Researcher: The target is a sigma factor-like helix-turn-helix DNA-binding protein from Morganellaceae: MTDHDRICIGALAQLFPELSPAEQQVVILNAVMNMSTKGIAKYRGVEVTSIETVFLRARKKLNCQTINELRGVVNLRIMARQFLPSEKALLSLEL

The starting binder is a nanobody, numbered sequentially: EVQLVESGGGVVQPGGSLRLSCVASRITYRLLLMAWYRQTPGNQRDWLATITLLGNTNYADSVKGRFTVSRDNAKNTVYLQMNSLRPEDTALYYCRDVYRDYWGQGTLVTVSS

Co-folded model of the target and the binder:
């Protein structure tokens, strides 16, 4: 994990005000960096059950039943931030 | 240039209620993923609630059960209904467009005897 990666994760976390700082990091590491639950636990120096609890809380906060849905929501917010920058573009998409 | 405009703040006694509104200055500016925050002097802005375009909501534990975020897409408006207000709810309240990171100027809520 580079310092550049940490800065980028911090910027993306701003899209998820519902989530705690720990929840923001975990969901972005999983959805964007494709880290497994075990990989995230090793990276953070915690037990796998701690990461599973963080995923559960994040899923409930974002109304997701599965981790795959959670990854979908995370990636959709990131895409919408980057690819729907103006009101005109959004109106054209929805018409 | 689009501006978010909060309104509905004021002075209220403890236990009272207020309804805040957030509108965009242009009707063609669709409110998508919107959030409410509040800020007291010397502190960072605290997240309170989020509402999606389709009406899914989330709340901070500190306001859950007392505050309700809602939207009227026909009026392009997002609301924060604040009930059972307490002195610690005194703050400047902001709406935010989460995708664009755009903030209003805020509306002041004062809860005092």
């Amino acid at each position: 994990m580079t310092d550049h990666d940490r800065i980028c994760i911090g910027a993306l976390a701003q899209l998820f005000p519902e989530l705690s700082p720990a929840e923001q990091q975990v969901v972005i590491l999983n959805a964007v960096m494709n880290m497994s639950t075990k990989g995230i636990a090793k990276y953070r120096g915690v037990e796998v059950t701690s990461i599973e609890t963080v995923f559960l809380r994040a899923r409930k906060k974002l109304n997701c039943q599965t981790i795959n849905e959670l990854r979908g929501v995370v990636n959709l917010r990131i895409m919408a931030r980057q690819f729907l920058p103006s009101e005109k573009a959004l109106l054209s998409l929805e018409l | 240039e689009v501006q978010l405009v909060e309104s509905g703040g004021g002075v209220v006694q403890p236990g009272g209620s207020l309804r805040l509104s957030c509108v965009a200055s242009r009707i063609t500016y669709r409110l998508l993923l919107m959030a409410w925050y509040r800020q007291t002097p010397g502190n960072q802005r605290d997240w309170l609630a989020t509402i999606t375009l389709l009406g899914n909501t989330n709340y901070a534990d500190s306001v859950k059960g007392r505050f309700t975020v809602s939207r009227d897409n026909a009026k392009n408006t997002v609301y924060l209904q604040m009930n059972s207000l307490r002195p610690e709810d005194t703050a400047l309240y902001y709406c935010r467009d989460v995708y664009r990171d755009y903030w209003g100027q805020g509306t002041l809520v004062t809860v005092s005897s």

Modeller: Every structure and mutation effect here is inferred from computational prediction, not measured.

Researcher: Should I expect T50R with N58I to boost binding?

Modeller: No, expect a decline. In the parent sequence, both CDR2 residues rest against target E18, and N58 also hydrogen-bonds to the backbone of target K61. The variant has no reliable pose. Arginine may be too long here, and isoleucine cannot make that side-chain bond, but their effects can't be separated.

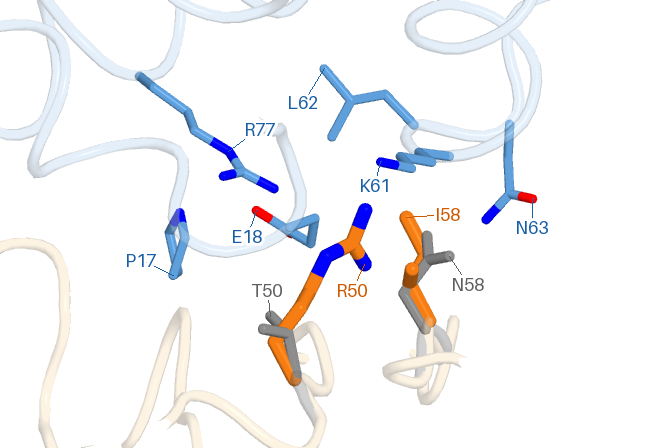
T50R and N58I on the parent pose near target E18 and K61, with old side chains gray, new ones orange and target residues blue. These views use one predicted model apiece and draw its polar contacts as dashes; the text follows the consensus of the predictions, so the two can differ.

Researcher: How would T52D change the binder's engagement with the target?

Modeller: Predicted engagement is about unchanged. Neither threonine nor aspartate at this CDR2 position touches the target consistently, so the added charge apparently finds no partner. The parent sequence stays.

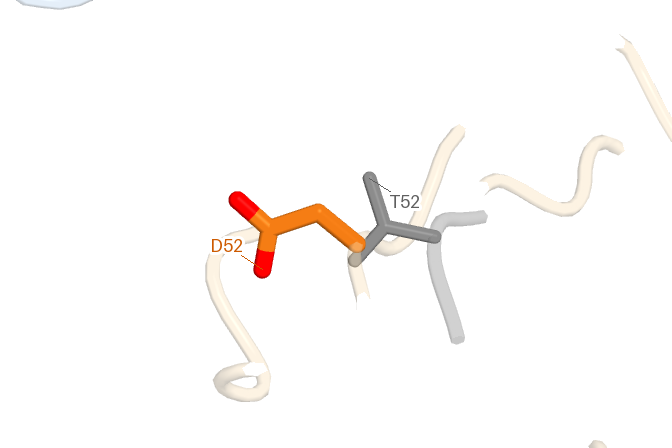
T52D, with no target residue close enough to draw.

Researcher: Would you classify binding with Y29K and R96F as increased, decreased or unchanged?

Modeller: Decreased, by prediction. Y29 in CDR1 lies against target E87, and R96 in CDR3 hydrogen-bonds to the backbone of target Q14. Lysine could in principle pair with the glutamate, but phenylalanine cannot replace arginine's bond, and no dependable pose emerges.

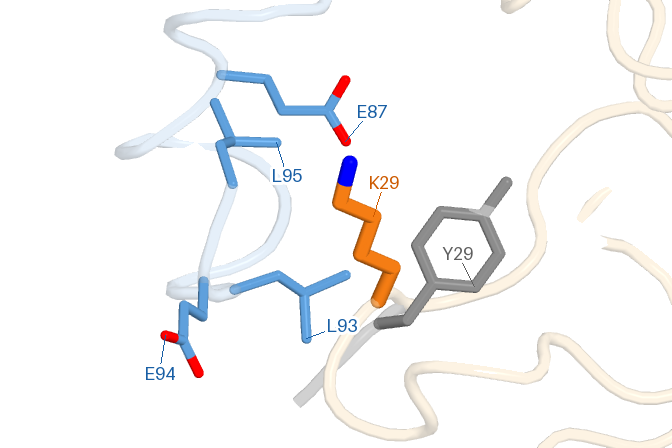
Y29K near target E87, L93 and E94.

Researcher: Is binding preserved in the Y29H, R30K variant?

Modeller: No, the prediction is that it's reduced. These CDR1 mutations alter both the ring against target E87 and R30's salt bridge to target E94. Lysine keeps the charge but has less reach and fewer hydrogen-bonding options. With the pose uncertain, either mutation could be responsible.

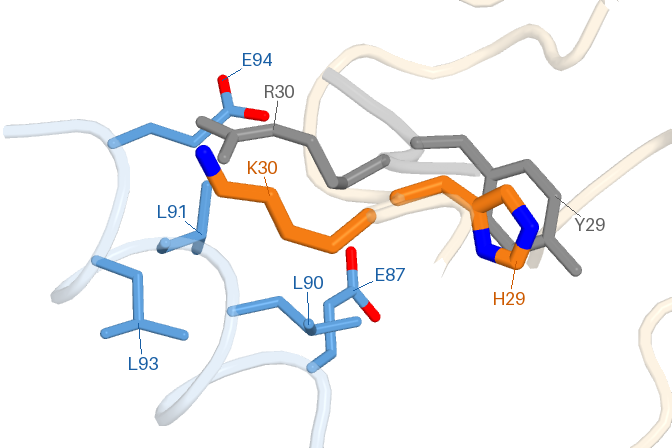
Y29H and R30K near target E87, L90 and E94.

Researcher: What's the binding outcome of N58F with Y99K?

Modeller: A predicted reduction, with no settled pose. Y99 in CDR3 lies against R77 and A80 on a target helix, while its backbone bonds to target R81. Lysine beside those arginines may be repelled, though N58F also removes the side chain that bonds to target K61.

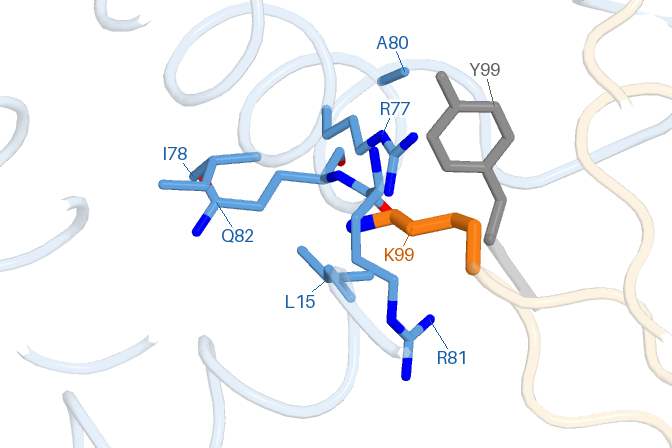
Y99K on the parent pose near target R77, A80 and R81.

Researcher: Should I expect N58Y with V98L to strengthen binding?

Modeller: Yes, a large boost is predicted, and this becomes the parent sequence. Y58 gives up target K61 and lies against target E18 and L62. In CDR3, L98 keeps valine's contact with target P17 but not L15. Binder L33 and Y99 now reach that leucine, and binder T50 hydrogen-bonds to target E18.

The broad tyrosine ring may seat CDR2 better, though neither mutation is isolated. Binder Y29 and R96 lose their contacts with target E87 and Q14, so those appear dispensable.

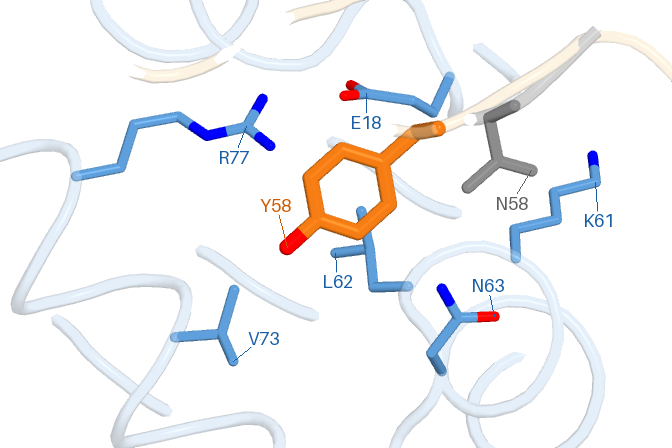
N58Y near target E18, K61 and L62.

Researcher: How would D101T affect engagement?

Modeller: It is predicted to weaken it sharply, leaving no reliable pose. D101 only grazes target Q14, so direct contacts don't explain this. The aspartate may help hold CDR3 in shape.

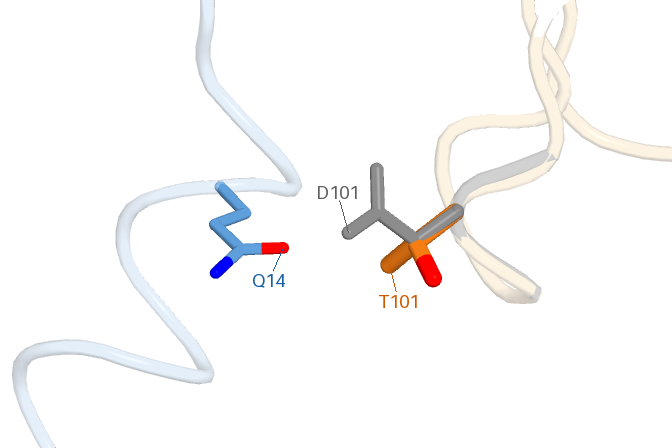
D101T on the parent pose near target Q14.

Researcher: Does T28R leave binding increased, decreased or unchanged?

Modeller: Increased, in the prediction, so it joins the parent sequence. T28 in CDR1 has no consistent partner, whereas arginine reaches target L93, plausibly using the hydrocarbon part of its long side chain. Binder Y29 also gains contact with target L90, and binder R100 bonds to the backbone of target P85.

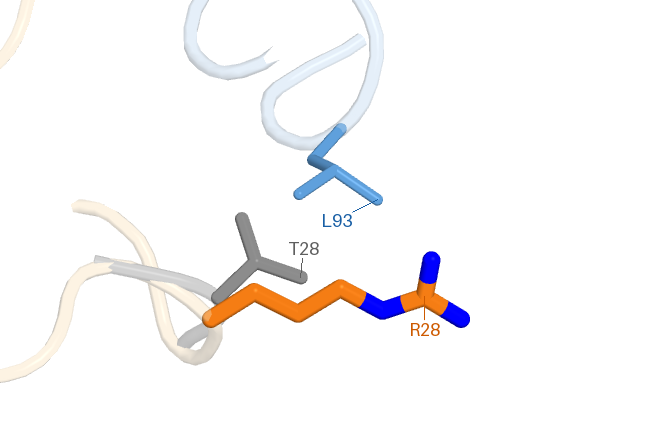
T28R near target L93, with the old binder overlaid on the new pose.

Researcher: Does the L33I, Y102F variant preserve binding?

Modeller: No, predicted binding is greatly reduced, and the pose becomes uncertain. L33 in CDR1 sits against target L15 and R77, while Y102 in CDR3 merely brushes target L90. The closer contact makes L33I the likelier cause, but this pair can't establish that.

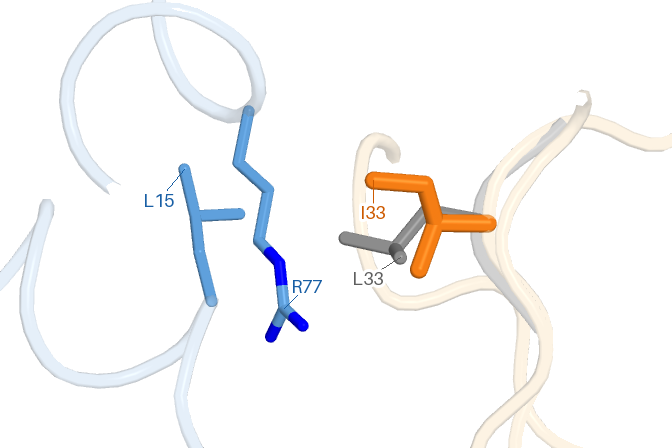
L33I on the parent pose near target L15 and R77.

Researcher: What comes of R100S?

Modeller: A large predicted reduction. R100 in CDR3 lies along target L84 and L90 and bonds to the backbone of target P85. Serine makes no lasting contact, probably for lack of reach. The binder shifts, pulling its R28 off target L93 and its Y99 off target A80.

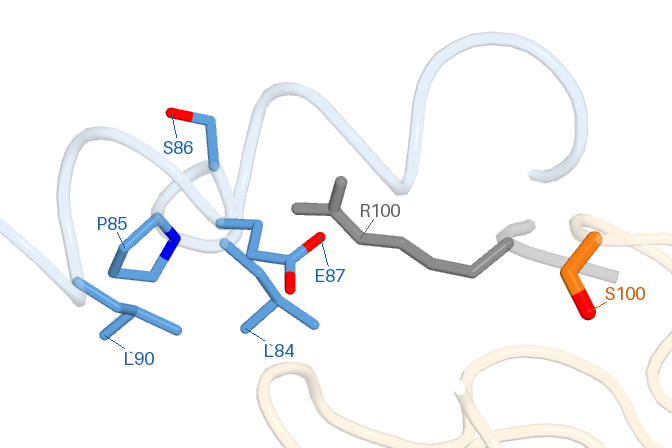
R100S near target L84, P85 and L90.

Researcher: Should I expect a boost from L32S with T57K?

Modeller: Yes, a boost is likely, and both are carried forward. In CDR1, L32 touches target F83 and L84, while serine keeps only L84. In CDR2, residue 57 skims target N63 before and after. Binder Y99 also loses target A80. The contacts don't explain the gain, and neither mutation can take the credit.

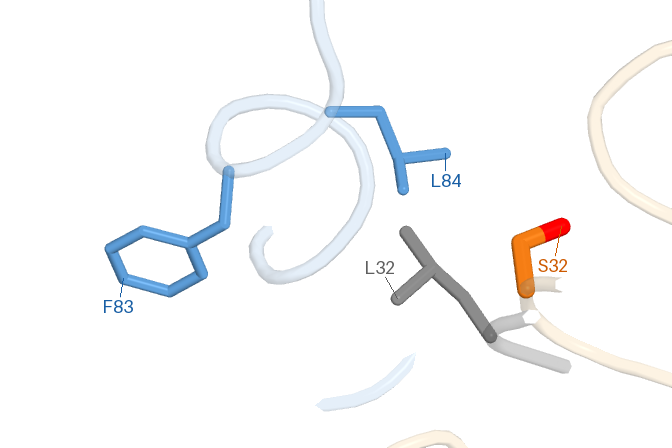
L32S near target F83 and L84.

Researcher: How would L53F with G55D change engagement?

Modeller: It weakens greatly in the prediction, with no convincing pose. L53 in CDR2 fits against target A80 and L84, a hydrophobic patch suited to leucine. G55 has no regular target contact, but replacing glycine can strain a turn. Either mutation could matter.

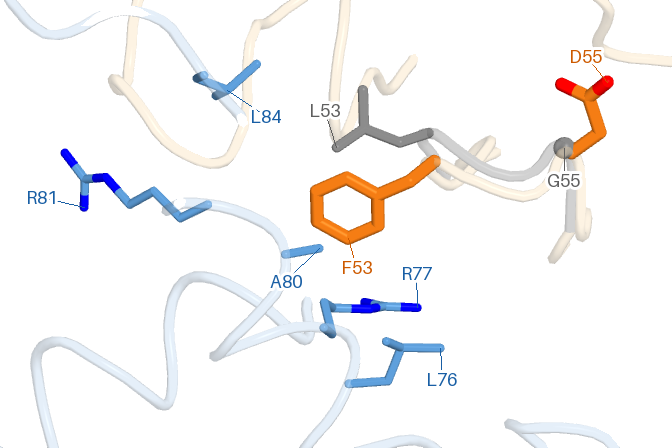
L53F and G55D on the parent pose near target A80 and L84.

Researcher: How would you classify L53F alone?

Modeller: Predicted binding is strongly decreased. Phenylalanine loses leucine's contacts with target A80 and L84 and finds no steady replacement. In this parent sequence, the mutation does harm even without G55D.

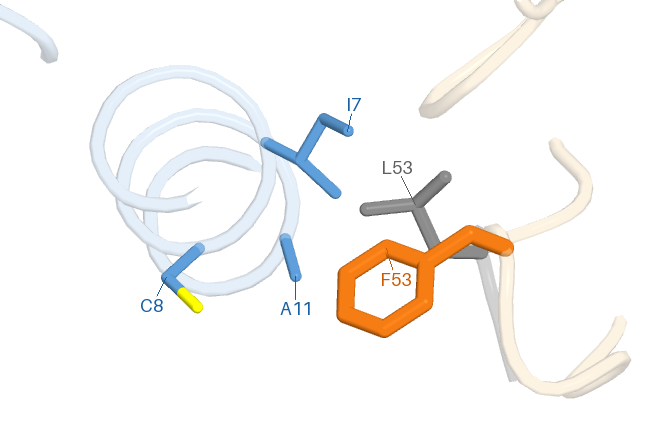
L53F near target I7, C8 and A11, with the old binder overlaid on the new pose.

Researcher: Is binding preserved when T52D accompanies L53F?

Modeller: No, it's predicted to fall, though less than with L53F alone. F53 keeps target A80 but loses L84, and D52 lacks threonine's glancing contact with target R77. New contacts, from binder R26 to target L91 and binder Y99 to target R77, apparently don't compensate.

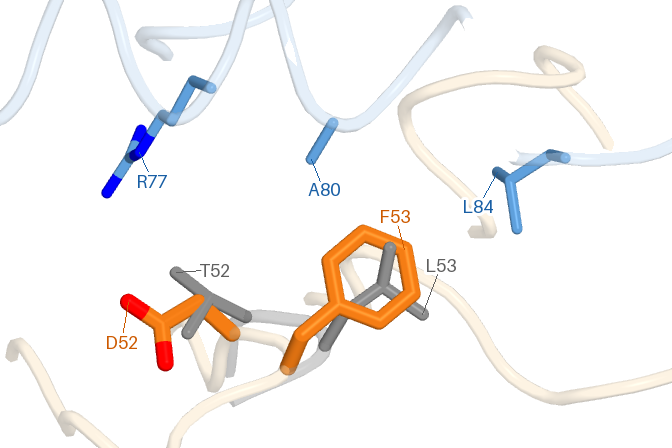
T52D and L53F near target R77, A80 and L84.

Researcher: What's the outcome of Y29L with L53F?

Modeller: No meaningful shift is predicted, so the parent sequence stays. Residue 29 has no steady contact either way, and F53 holds only target A80. Binder Y99 regains that alanine, while binder R26 and R28 lose target E94 and L93. The contacts don't explain why Y29L offsets L53F, but phenylalanine's cost evidently depends on the surrounding sequence.

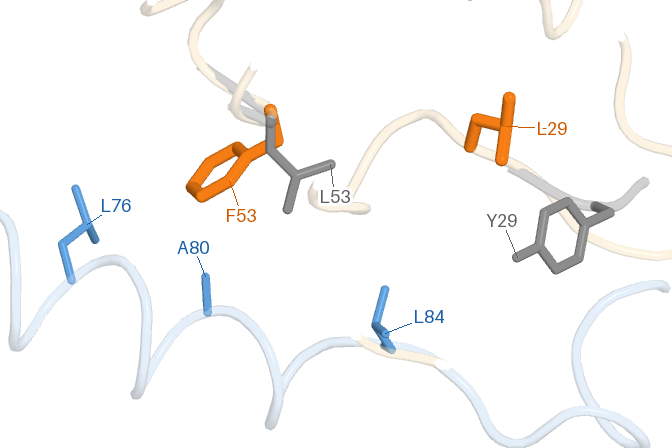
L53F, from the Y29L pairing, near target L76, A80 and L84.

Researcher: Should I expect L33I alone to boost binding?

Modeller: No, expect a steep decline. L33 rests against target R77, and with isoleucine there is no trustworthy pose. The two are equal in size and similarly hydrophobic, so branching next to the backbone may spoil the fit. This could also account for the decline alongside Y102F.

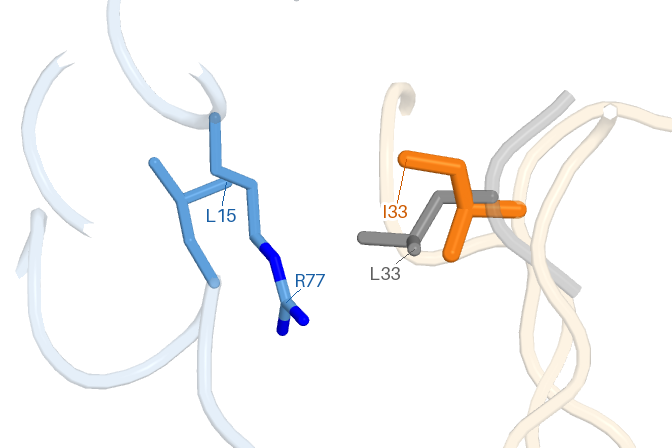
L33I near target L15 and R77.

Researcher: What would L33Y with Y58Q do to engagement?

Modeller: It should weaken it greatly, and no clear pose is predicted. Tyrosine adds bulk where L33 meets target R77, while glutamine removes the ring lying against target E18 and L62. Both plausibly disturb the packing, in unknown shares.

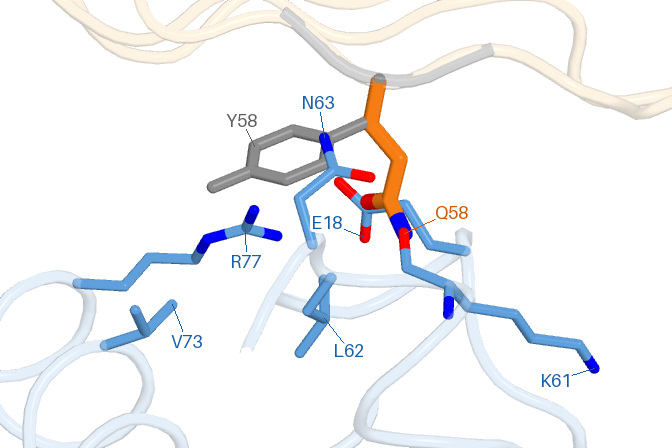
Y58Q on the parent pose near target E18 and L62.

Researcher: Is binding increased, decreased or unchanged by R28F with Y99L?

Modeller: Heavily decreased, by prediction, with the pose unresolved. R28 touches target L93 and bonds to its backbone. Y99 lies among target L15, R81 and L84 and bonds to the backbone of target R77. Neither replacement side chain can donate a hydrogen bond, so hydrophobic bulk may not suffice at one or both sites.

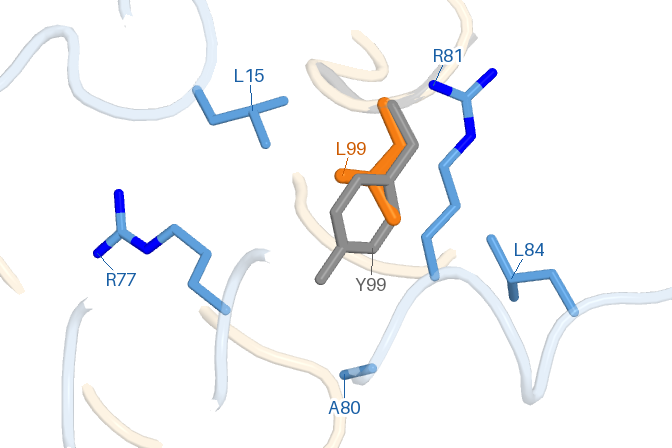
Y99L on the parent pose near target L15, R77, R81 and L84.

Researcher: Is binding preserved with T52E and R100I?

Modeller: No, it's expected to drop. E52 turns a glancing contact with target R77 into a salt bridge. However, I100 lacks arginine's now faint contact with target L84 and P85, and binder R26 and R28 lose target E94 and L93. The CDR1 loss echoes R100S, hinting that R100 helps position this side of the binder, though the pair can't prove it.

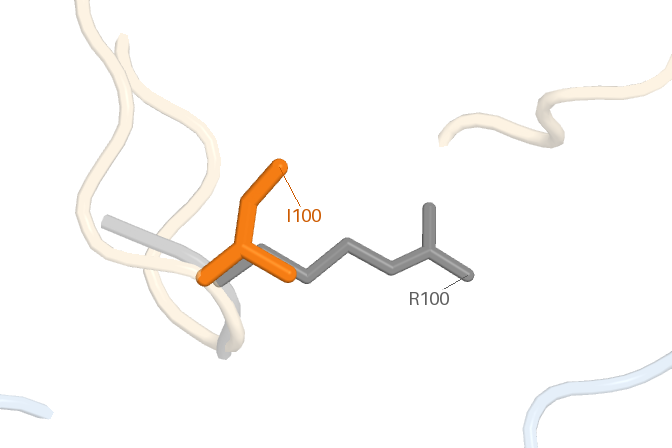
R100I, with the old binder overlaid on the new pose and no target residue close enough to draw.

Researcher: Which design is best overall, and what does this target want?

Modeller: The best carries T28R, L32S, T57K, N58Y and V98L: EVQLVESGGGVVQPGGSLRLSCVASRIRYRLSLMAWYRQTPGNQRDWLATITLLGNKYYADSVKGRFTVSRDNAKNTVYLQMNSLRPEDTALYYCRDLYRDYWGQGTLVTVSS

Its predicted binding is far better than the starting sequence's, with moderate confidence in the interface.

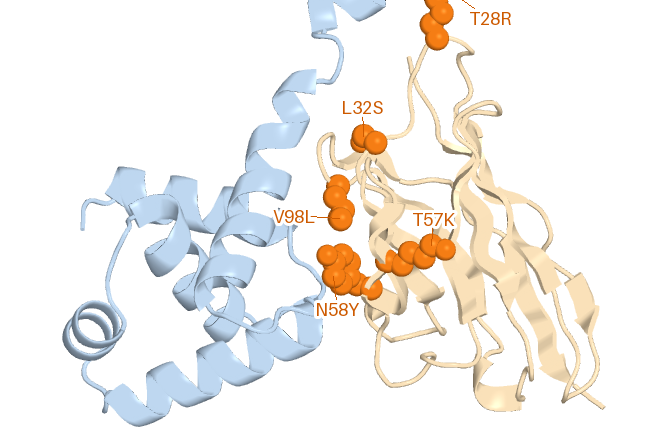
The final complex, with the target pale blue, the binder pale orange and the changed side chains as orange spheres.

Modeller: The predictions favor ring-shaped and hydrophobic side chains around target P17, E18 and L62, supplied by the binder's framework W47, Y58 and L98, with binder T50 hydrogen-bonding to the glutamate.

Along the target stretch from R77 to L84, they favor leucines at binder positions 33 and 53 and tyrosine at 99, which combines packing with hydrogen bonding. Small S32 is accommodated beside target L84. At target L93 and E94, they favor long arginines, with binder R28 bonding to the backbone and R26 forming a salt bridge.

They also favor keeping binder R100 and D101, despite their slight final contacts. The mutations to avoid are L33I, R100S, D101T and, without a compensating change, L53F. Acidic residues at binder position 52 bring no predicted gain in these variants, even when a salt bridge forms.